Q: What is the target?

A: It is a DUF5655 domain-containing protein from Micrococcales, possibly just one domain of it. The binder is a nanobody.

Q: Here is the target sequence: MSDDVEPWTVERHLAAASAPSAALYERLDAVLRSFGPVRVSVSKTAVTFKGTRRGFAGARPKGDGLVGYLDLMRRLPEDPRIRSAVPYQRNLVVHQFRLLEDADLDDQFVAWLREGYDVGCGAHLQA

And the starting nanobody: EVQLVESGGGLVQAGGSLRLSCVASGITLSDYRRAWYRQPPGNERDWVATIEDDSTSYADSVKGRFTVSRDNAKNTLYLQMNSLEPEDTATYYCWDALAEIWGQGTLVTVSS

Predicted starting complex, target first:
């Protein structure tokens, strides 16, 4: 009767996170919301971010940073923040990422998040 | 703990059919993103089919022959493979993006 009765929430994930990780999560969330409407779906394992058409990214706290995934319409060049890149759907590559510190969420990563948001709004269907 | 277990592979003649299963444990499937991949001998792992919510998509090489589906009550992902060709020979894997895990794979061999 334990965890199955109480829903997972963003607040529950952040309460278990270190202060640096929680702060980094809040930065990621704010960046995503700056692009337009974002809905979230929360599970035990992660927060999933959805645009107007579909999910495009997920994240959870880990250590002092974040781990997650990001859907893009291309494979990114090698970067230490990108742990893997796997074709996921037609015209999509899902990238597993790890942000270890605040500086990892830089202008380049924000640009990648914007590309992912466009996928969340259906951009991959136009290619 | 989270586990994905594939089954249903085997040896089949060209033109035949197989149904693969992937049973998940330790997670609830309602929002999880699931996909099938295959790795032909000596080659990289290729995407085959995805089901997310109720939307499906397929690689061009299998479209019309393969069908992905799921049974949430059984926490199971399926891949129905029809009109198999020797080029479909591969180890087939299921994958879950949220848990960042792969199954161990199930070998499909299609003989001519």
């Amino acid at each position: 009767m334990s965890d199955d009765v109480e829903p997972w929430t963003v607040e529950r994930h952040l309460a278990a996170a270190s202060a640096p990780s929680a702060a980094l999560y809040e930065r990621l969330d704010a960046v995503l919301r700056s692009f337009g409407p974002v809905r979230v779906s929360v599970s035990k394992t992660a927060v999933t971010f959805k645009g107007t058409r579909r999910g495009f990214a997920g994240a959870r706290p880990k250590g002092d940073g974040l781990v997650g995934y990001l859907d893009l319409m291309r494979r990114l060049p090698e970067d230490p923040r990108i742990r893997s890149a796997v074709p996921y759907q037609r015209n999509l590559v899902v990238h597993q990422f790890r942000l270890l510190e605040d500086a990892d969420l830089d202008d380049q990563f924000v640009a990648w998040l914007r590309e992912g948001y466009d996928v969340g709004c259906g951009a991959h269907l136009q290619a | 703990e989270v586990q994905l277990v594939e089954s249903g592979g085997g040896l089949v003649q060209a033109g035949g059919s197989l149904r693969l299963s992937c049973v998940a444990s330790g997670i609830t499937l309602s929002d999880y993103r699931r996909a099938w991949y295959r790795q032909p001998p000596g080659n990289e792992r290729d995407w085959v089919a995805t089901i997310e919510d109720d939307s499906t998509s397929y690689a061009d090489s299998v479209k019309g022959r393969f069908t992905v589906s799921r049974d949430n009550a059984k926490n199971t992902l399926y891949l129905q493979m029809n009109s198999l060709e020797p080029e479909d020979t591969a180890t087939y894997y299921c994958w879950d993006a949220l848990a960042e895990i792969w199954g161990q794979g199930t070998l499909v061999t299609v003989s001519s």

Where do they meet?

A: Mostly on the target's strands, around Y69, D71, V86, Y88, V94 and Q96, with loop residues such as T45, R54 and Q89 alongside. Numbering is sequential along each chain, rather than by an antibody scheme. Every structure and outcome here is computed, with nothing measured in a lab.

Q: What happens with R33A in CDR1, plus A97L and E100M in CDR3?

A: R33 forms a salt bridge with target D71 and touches Y69 and Y88, A97 grazes target Y69 and Q96, and E100 rests against Q96. The result is a predicted loss. L97 reaches target Y69, Y88 and V94, and M100 stays against Q96, but A33 retains only Y88. The missing salt bridge is a plausible cause, though no edit is isolated. The start remains the running best.

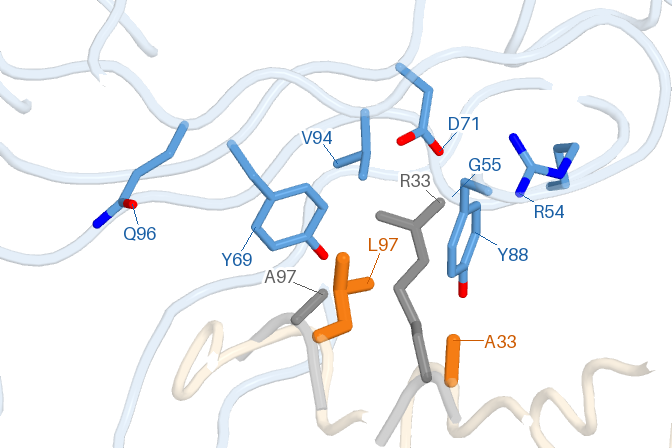
R33A and A97L near target Y69, D71, Y88 and V94, with old side chains gray, new ones orange and target residues blue. Only one of the repeated predictions is pictured each time, with dashes for its possible hydrogen bonds; the text follows the consensus of the predictions, so the two can differ.

Q: And A97I alone?

A: The alanine only brushes target Y69 and Q96. With isoleucine, predicted affinity increases, making this the running best. I97 lies against target Y69 and V94, and its backbone hydrogen-bonds to Q96. The larger side chain probably fills hydrophobic space that alanine leaves open.

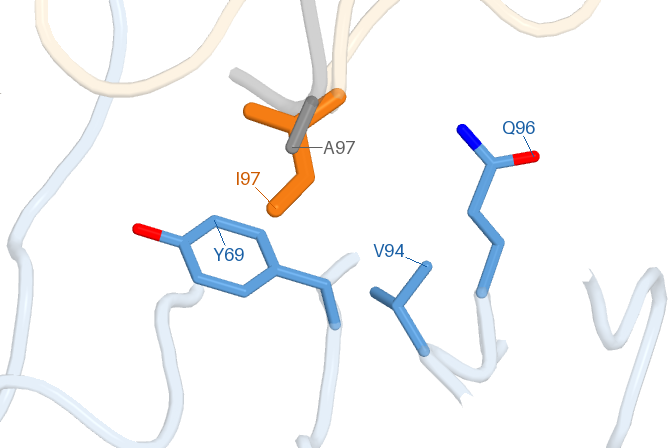
A97I beside target Y69, V94 and Q96.

Q: What about T28L in CDR1?

A: T28 lightly touches target K44. Predicted binding is essentially unchanged, so the edit is not kept. Leucine settles against target K44 and T45, but covering these polar residues apparently adds little.

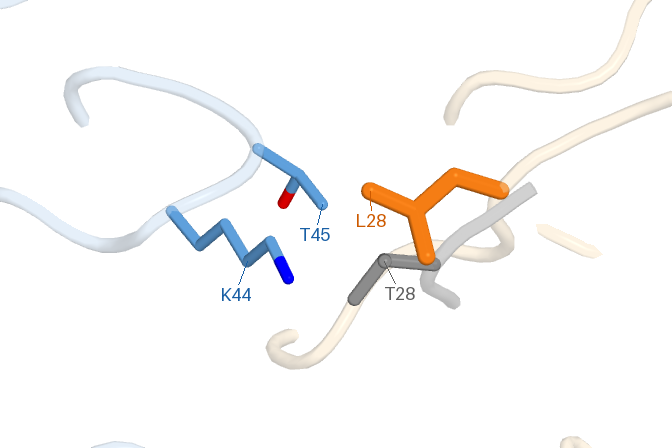
T28L beside target K44 and T45.

Q: How does L98V in CDR3 fare?

A: L98 skims target T45, A46, R60, Y69 and Q96. The modelled interaction gets weaker. Valine rests against target T45 alone, and binder W95 loses contact with target V86. A shorter, purely nonpolar side chain may suit this partly polar patch poorly.

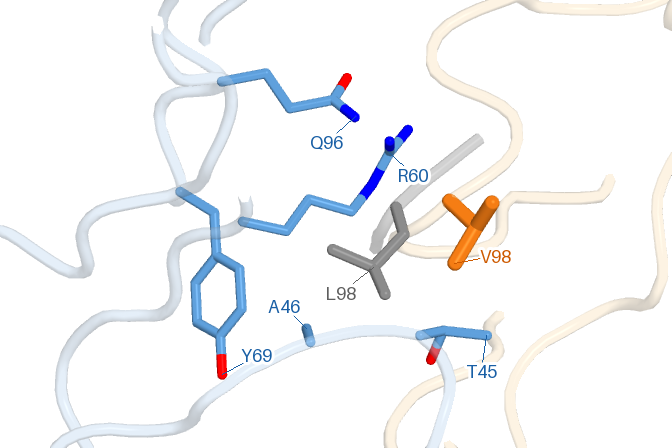
L98V among target T45, A46, R60, Y69 and Q96.

Q: What does R33H do?

A: R33 pairs with target D71 and hydrogen-bonds to Y88, while lying near the like-charged R54. This design is predicted to bind more weakly. Histidine touches target Y69 and Y88 and hydrogen-bonds to D71. Being mostly neutral, it probably cannot replace arginine's charge attraction.

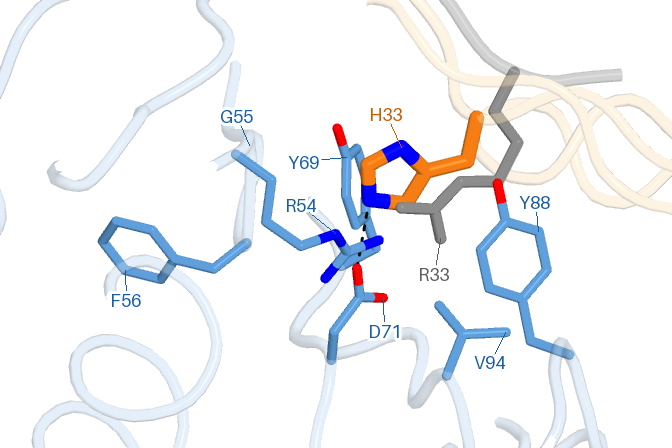
R33H with target R54, Y69, D71 and Y88.

Q: And R33Y?

A: This replaces the same arginine, the partner of target D71 and Y88. Predicted affinity decreases. Tyrosine contacts target Y69 and Y88 and also hydrogen-bonds to D71, which suggests that a neutral bond is no substitute for the salt bridge.

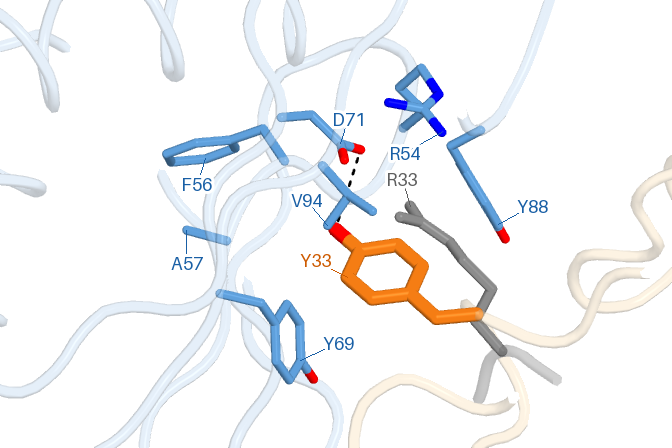
R33Y with target R54, Y69, D71 and Y88.

Q: What comes of D31R in CDR1?

A: D31 has only glancing contact with target S43 and T45. Reversing its charge brings a predicted loss. The arginine finds no lasting partner, so contacts explain little. Positive charge may be unwelcome near a site bearing several lysines and arginines.

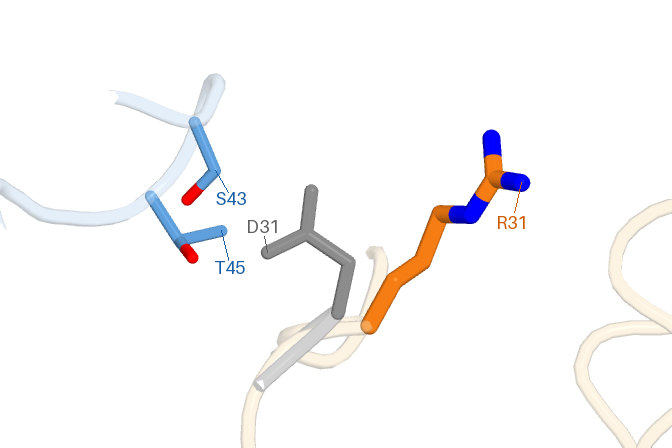
D31R near target S43 and T45.

Q: How about D53S in CDR2?

A: D53 makes a salt bridge with target K50. With serine, the modelled interaction weakens. S53 has no stable contact with the target, so losing the charge pair is the likely reason.

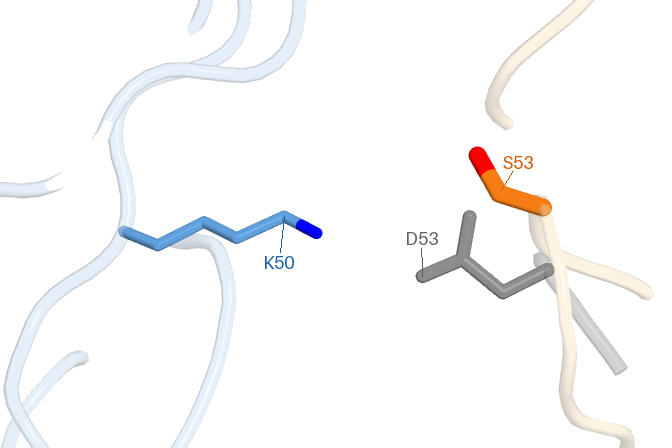
D53S beside target K50.

Q: What if T28A, R33F and the CDR3 edit A99G come together?

A: T28 grazes target K44, R33 holds D71 and Y88, and the backbone of A99 hydrogen-bonds to target Q96. There is a large predicted loss. Neither A28 nor F33 keeps a steady contact, and G99 merely brushes target Q96. Removing arginine probably contributes, but the blame cannot be divided.

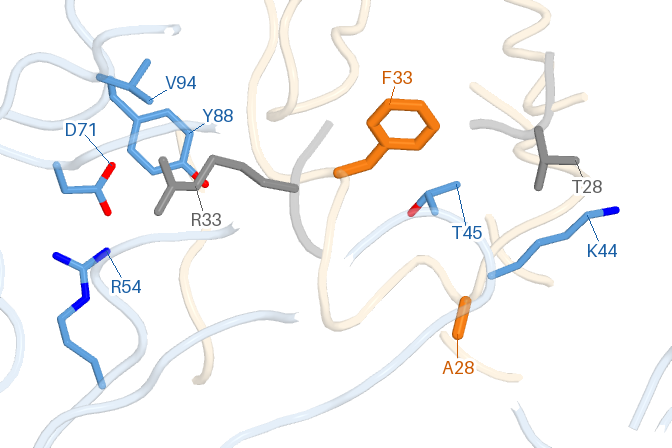
R33F and T28A with target K44, R54, D71 and Y88.

Q: What is the effect of Y32F in CDR1?

A: Y32 hydrogen-bonds to target T45 in the starting design but has no consistent contact in the running best. Predicted affinity falls. Phenylalanine does touch target T48, so the contacts don't explain the result.

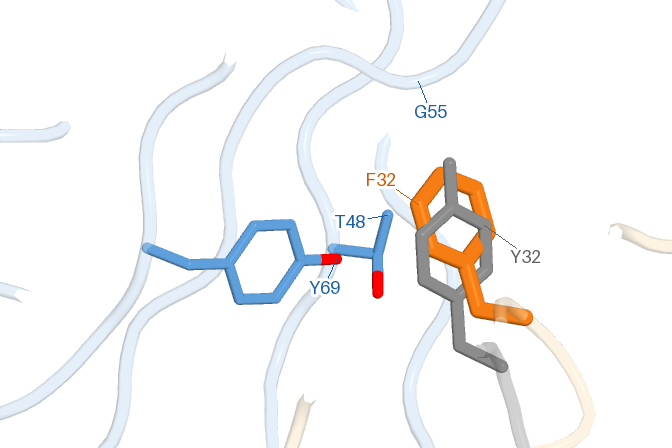
Y32F near target T48, G55 and Y69.

Q: And S30M, in the same loop?

A: S30 just reaches target T45. The design is predicted to bind more weakly. Methionine makes no lasting contact, and binder S57 loses its hydrogen bond to target Q89, while binder W47 and T50 gain bonds to the backbone of target Y88. These mixed shifts give no clear cause.

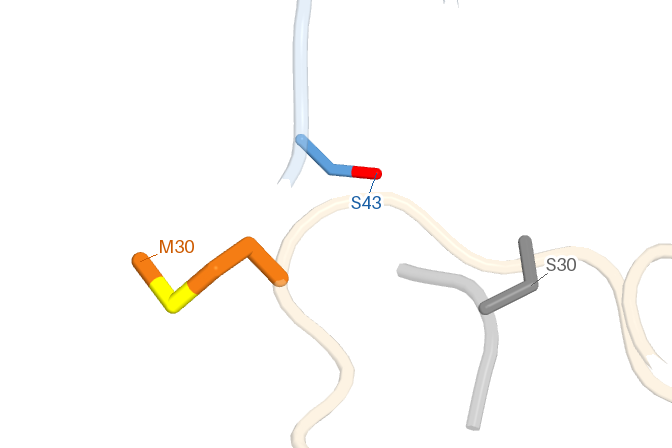
S30M near target S43, with the old binder laid onto the new pose.

Q: What does E52Y in CDR2 do?

A: E52 hydrogen-bonds to target Y88. The edit gives a predicted loss. Tyrosine only skims target R54, Y88 and Q89, and binder R33 also loses its bond to Y88. An acid may fit better beside the target's positive R54.

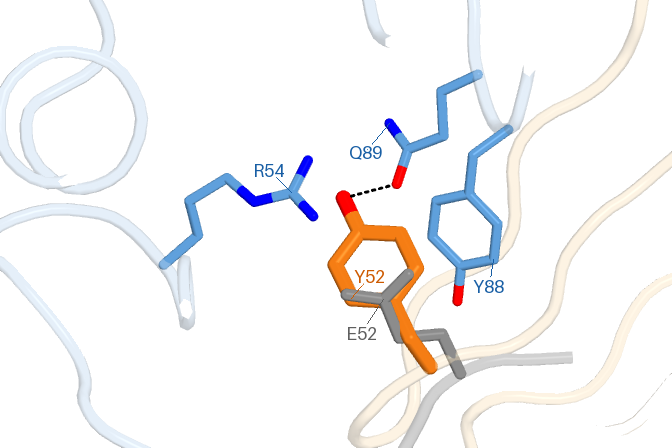
E52Y beside target R54, Y88 and Q89.

Q: How do D31L, Y32Q and E52R fare together?

A: D31 grazes target S43 and T45, Y32 has no steady partner, and E52 bonds to target Y88. The modelled interaction gets weaker. L31 touches target S43 and Q32 hydrogen-bonds to T45, while R52 lies against target Y88 and close to R54. Repulsion between the arginines could outweigh the new contacts, though it is not tested alone.

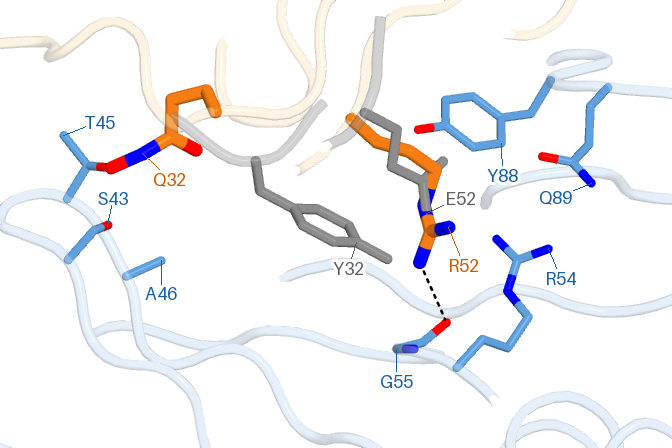
E52R and Y32Q with target S43, T45, R54 and Y88.

Q: What about S30E, I97H and E100I?

A: S30 brushes target T45, I97 sits against Y69 and V94, and in the running best E100 forms salt bridges with target R83 and R98. Predicted affinity decreases sharply. E30 grazes target K44, H97 keeps Y69 but loses V94, and I100 touches R83 without a charge to offer. Lost hydrophobic contact and lost charge pairing may both count.

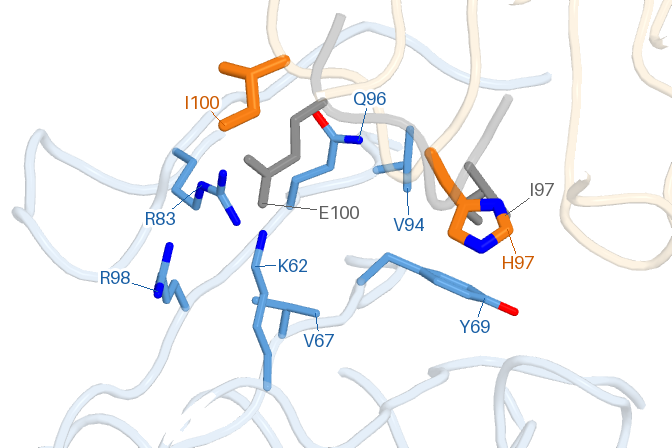
I97H and E100I with target Y69, R83, V94 and R98.

Q: And D31E, L98T and E100D?

A: D31 lightly touches target S43 and T45, L98 skims the patch around A46 and Y69, and E100 pairs with target R83 and R98. This is a predicted gain, and all three edits join A97I in the running best. E31 has no stable contact. T98 nestles against target A46 and Y69, with a backbone hydrogen bond to R60. D100 keeps the bridge to target R83 and touches Q96, and binder I97 now reaches target Y88. CDR3 seems to sit more snugly, but no single edit can take the credit.

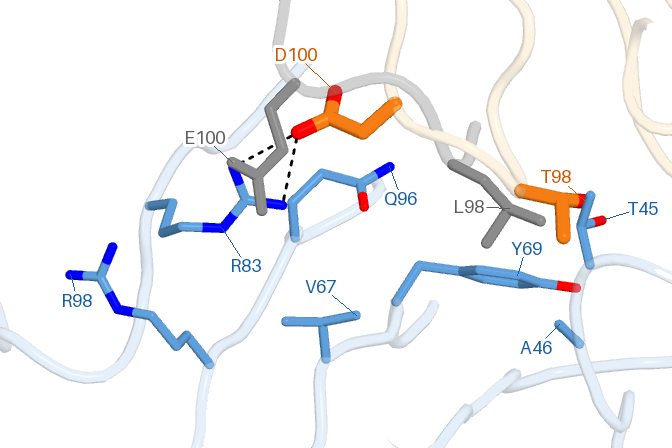
L98T and E100D with target A46, Y69, R83 and Q96.

Q: What happens with Y32E, I97F and D100G?

A: Y32 now rests against target S41, I97 against Y69 and Y88, and D100 pairs with target R83. The design is predicted to bind much more weakly. E32 hydrogen-bonds to target S43, T45 and the backbone of A46. F97 touches target Y69, Y88 and V94 but lacks the backbone bond to Q96, and G100 gives up the salt bridge. The CDR3 edits look the likelier cause, though neither is isolated.

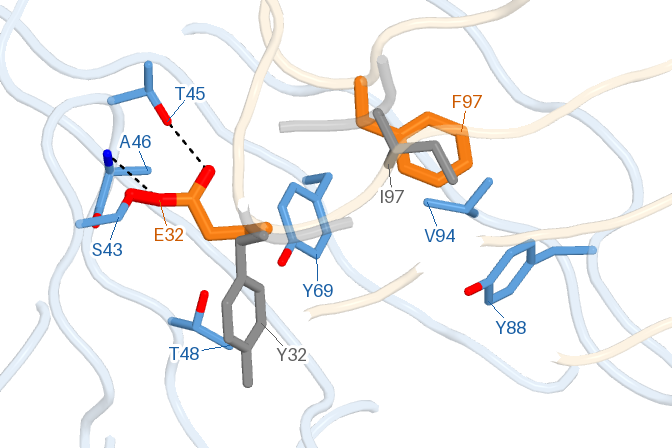
I97F and Y32E with target S43, T45, Y69, Y88 and V94.

Q: How does Y32D fare by itself?

A: The tyrosine it replaces leans on target S41. The modelled interaction gets stronger, and Y32D is carried into the running best. Aspartate hydrogen-bonds to target S43 and T45, whose hydroxyls probably suit a small acceptor better than a ring. Glutamine and glutamate also bond here, but their accompanying edits obscure their worth.

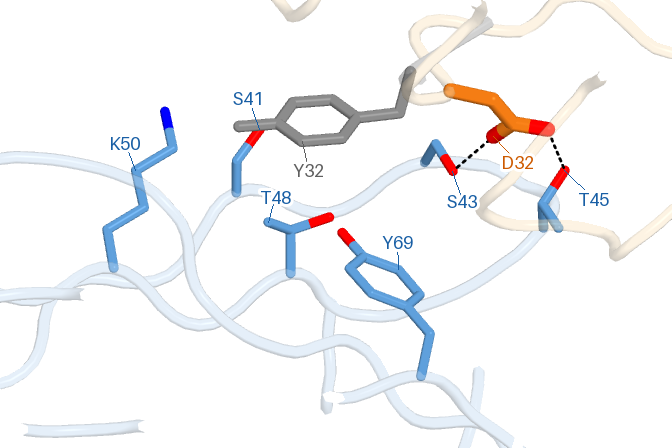
Y32D beside target S41, S43 and T45.

Q: And R33F alone?

A: R33 pairs with target D71, bonds to the backbone of G55, and lies against Y69 and Y88. The predicted loss is large. Phenylalanine touches target G55, Y69 and Y88 but makes neither polar link, and binder D32 loses its bonds to target S43 and T45. Arginine may therefore also help position its neighbor.

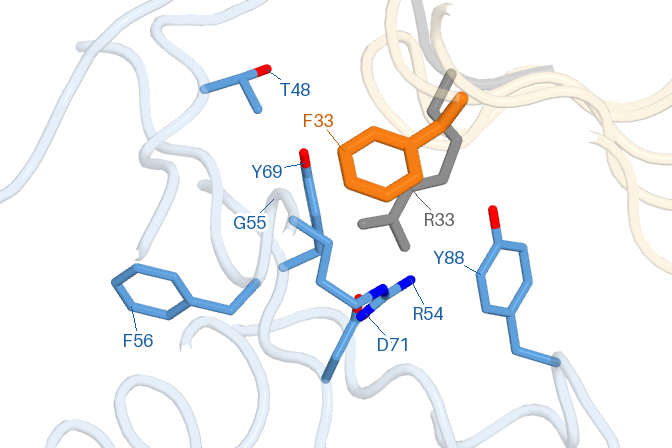
R33F with target G55, Y69, D71 and Y88.

Q: What comes of T28I and D100P, with S57F in CDR2?

A: T28 grazes target T45, D100 pairs with R83, and S57 hydrogen-bonds to target Q89. Predicted affinity drops steeply. I28 brushes target K44 and T45, F57 lies against Q89, and P100 touches R83 and Q96. Binder D32 also lets go of target T45. Trading polar bonds for nonpolar contact is a plausible cause, with each edit's share unknown.

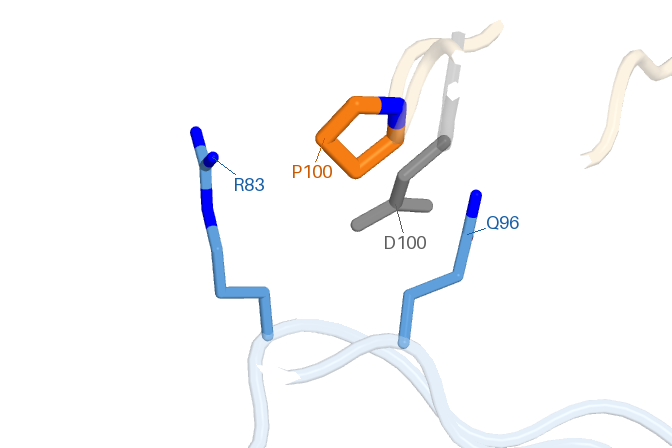
D100P beside target R83 and Q96, with the old binder laid onto the new pose.

Q: Which design is best overall?

A: The one carrying D31E, Y32D, A97I, L98T and E100D. It is predicted to bind far more tightly than the start, with a confidently modelled interface.

Its sequence is: EVQLVESGGGLVQAGGSLRLSCVASGITLSEDRRAWYRQPPGNERDWVATIEDDSTSYADSVKGRFTVSRDNAKNTLYLQMNSLEPEDTATYYCWDITADIWGQGTLVTVSS

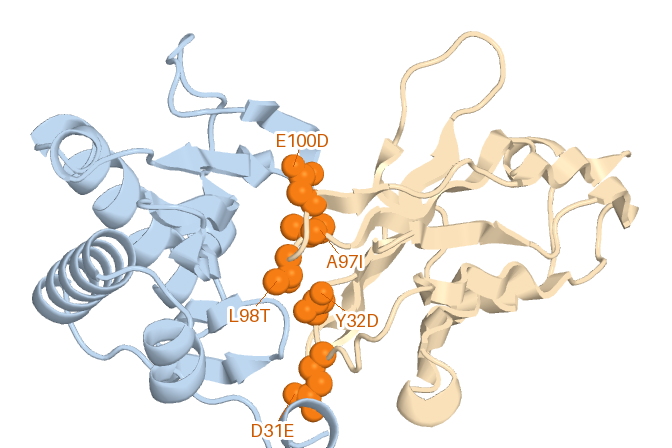
The whole final complex, with the target pale blue, the binder pale orange and side chains that differ from the start as orange spheres.

Q: What does this target want from a binder?

A: The predictions favor hydrophobic contact along the strands, supported by matched charges. Binder R33 pairs with target D71, and every design replacing it loses predicted affinity. Isoleucine at binder 97 suits target Y69 and Y88, while the unedited Y37, W47 and W95 cover the stretch from target V86 to Q89.

Around these, the predictions favor acids on the binder: D32 for target S43 and T45, D53 for K50, and probably E52 near R54 and an acid at 100 for R83. Threonine at binder 98 fits, though its support comes only from a combined change.

They argue against removing salt bridges, adding positive charge at binder 31 or 52, and placing aromatic rings at 32, 33 or 52. Extra hydrophobic bulk at binder 28 or 30 brings no predicted gain.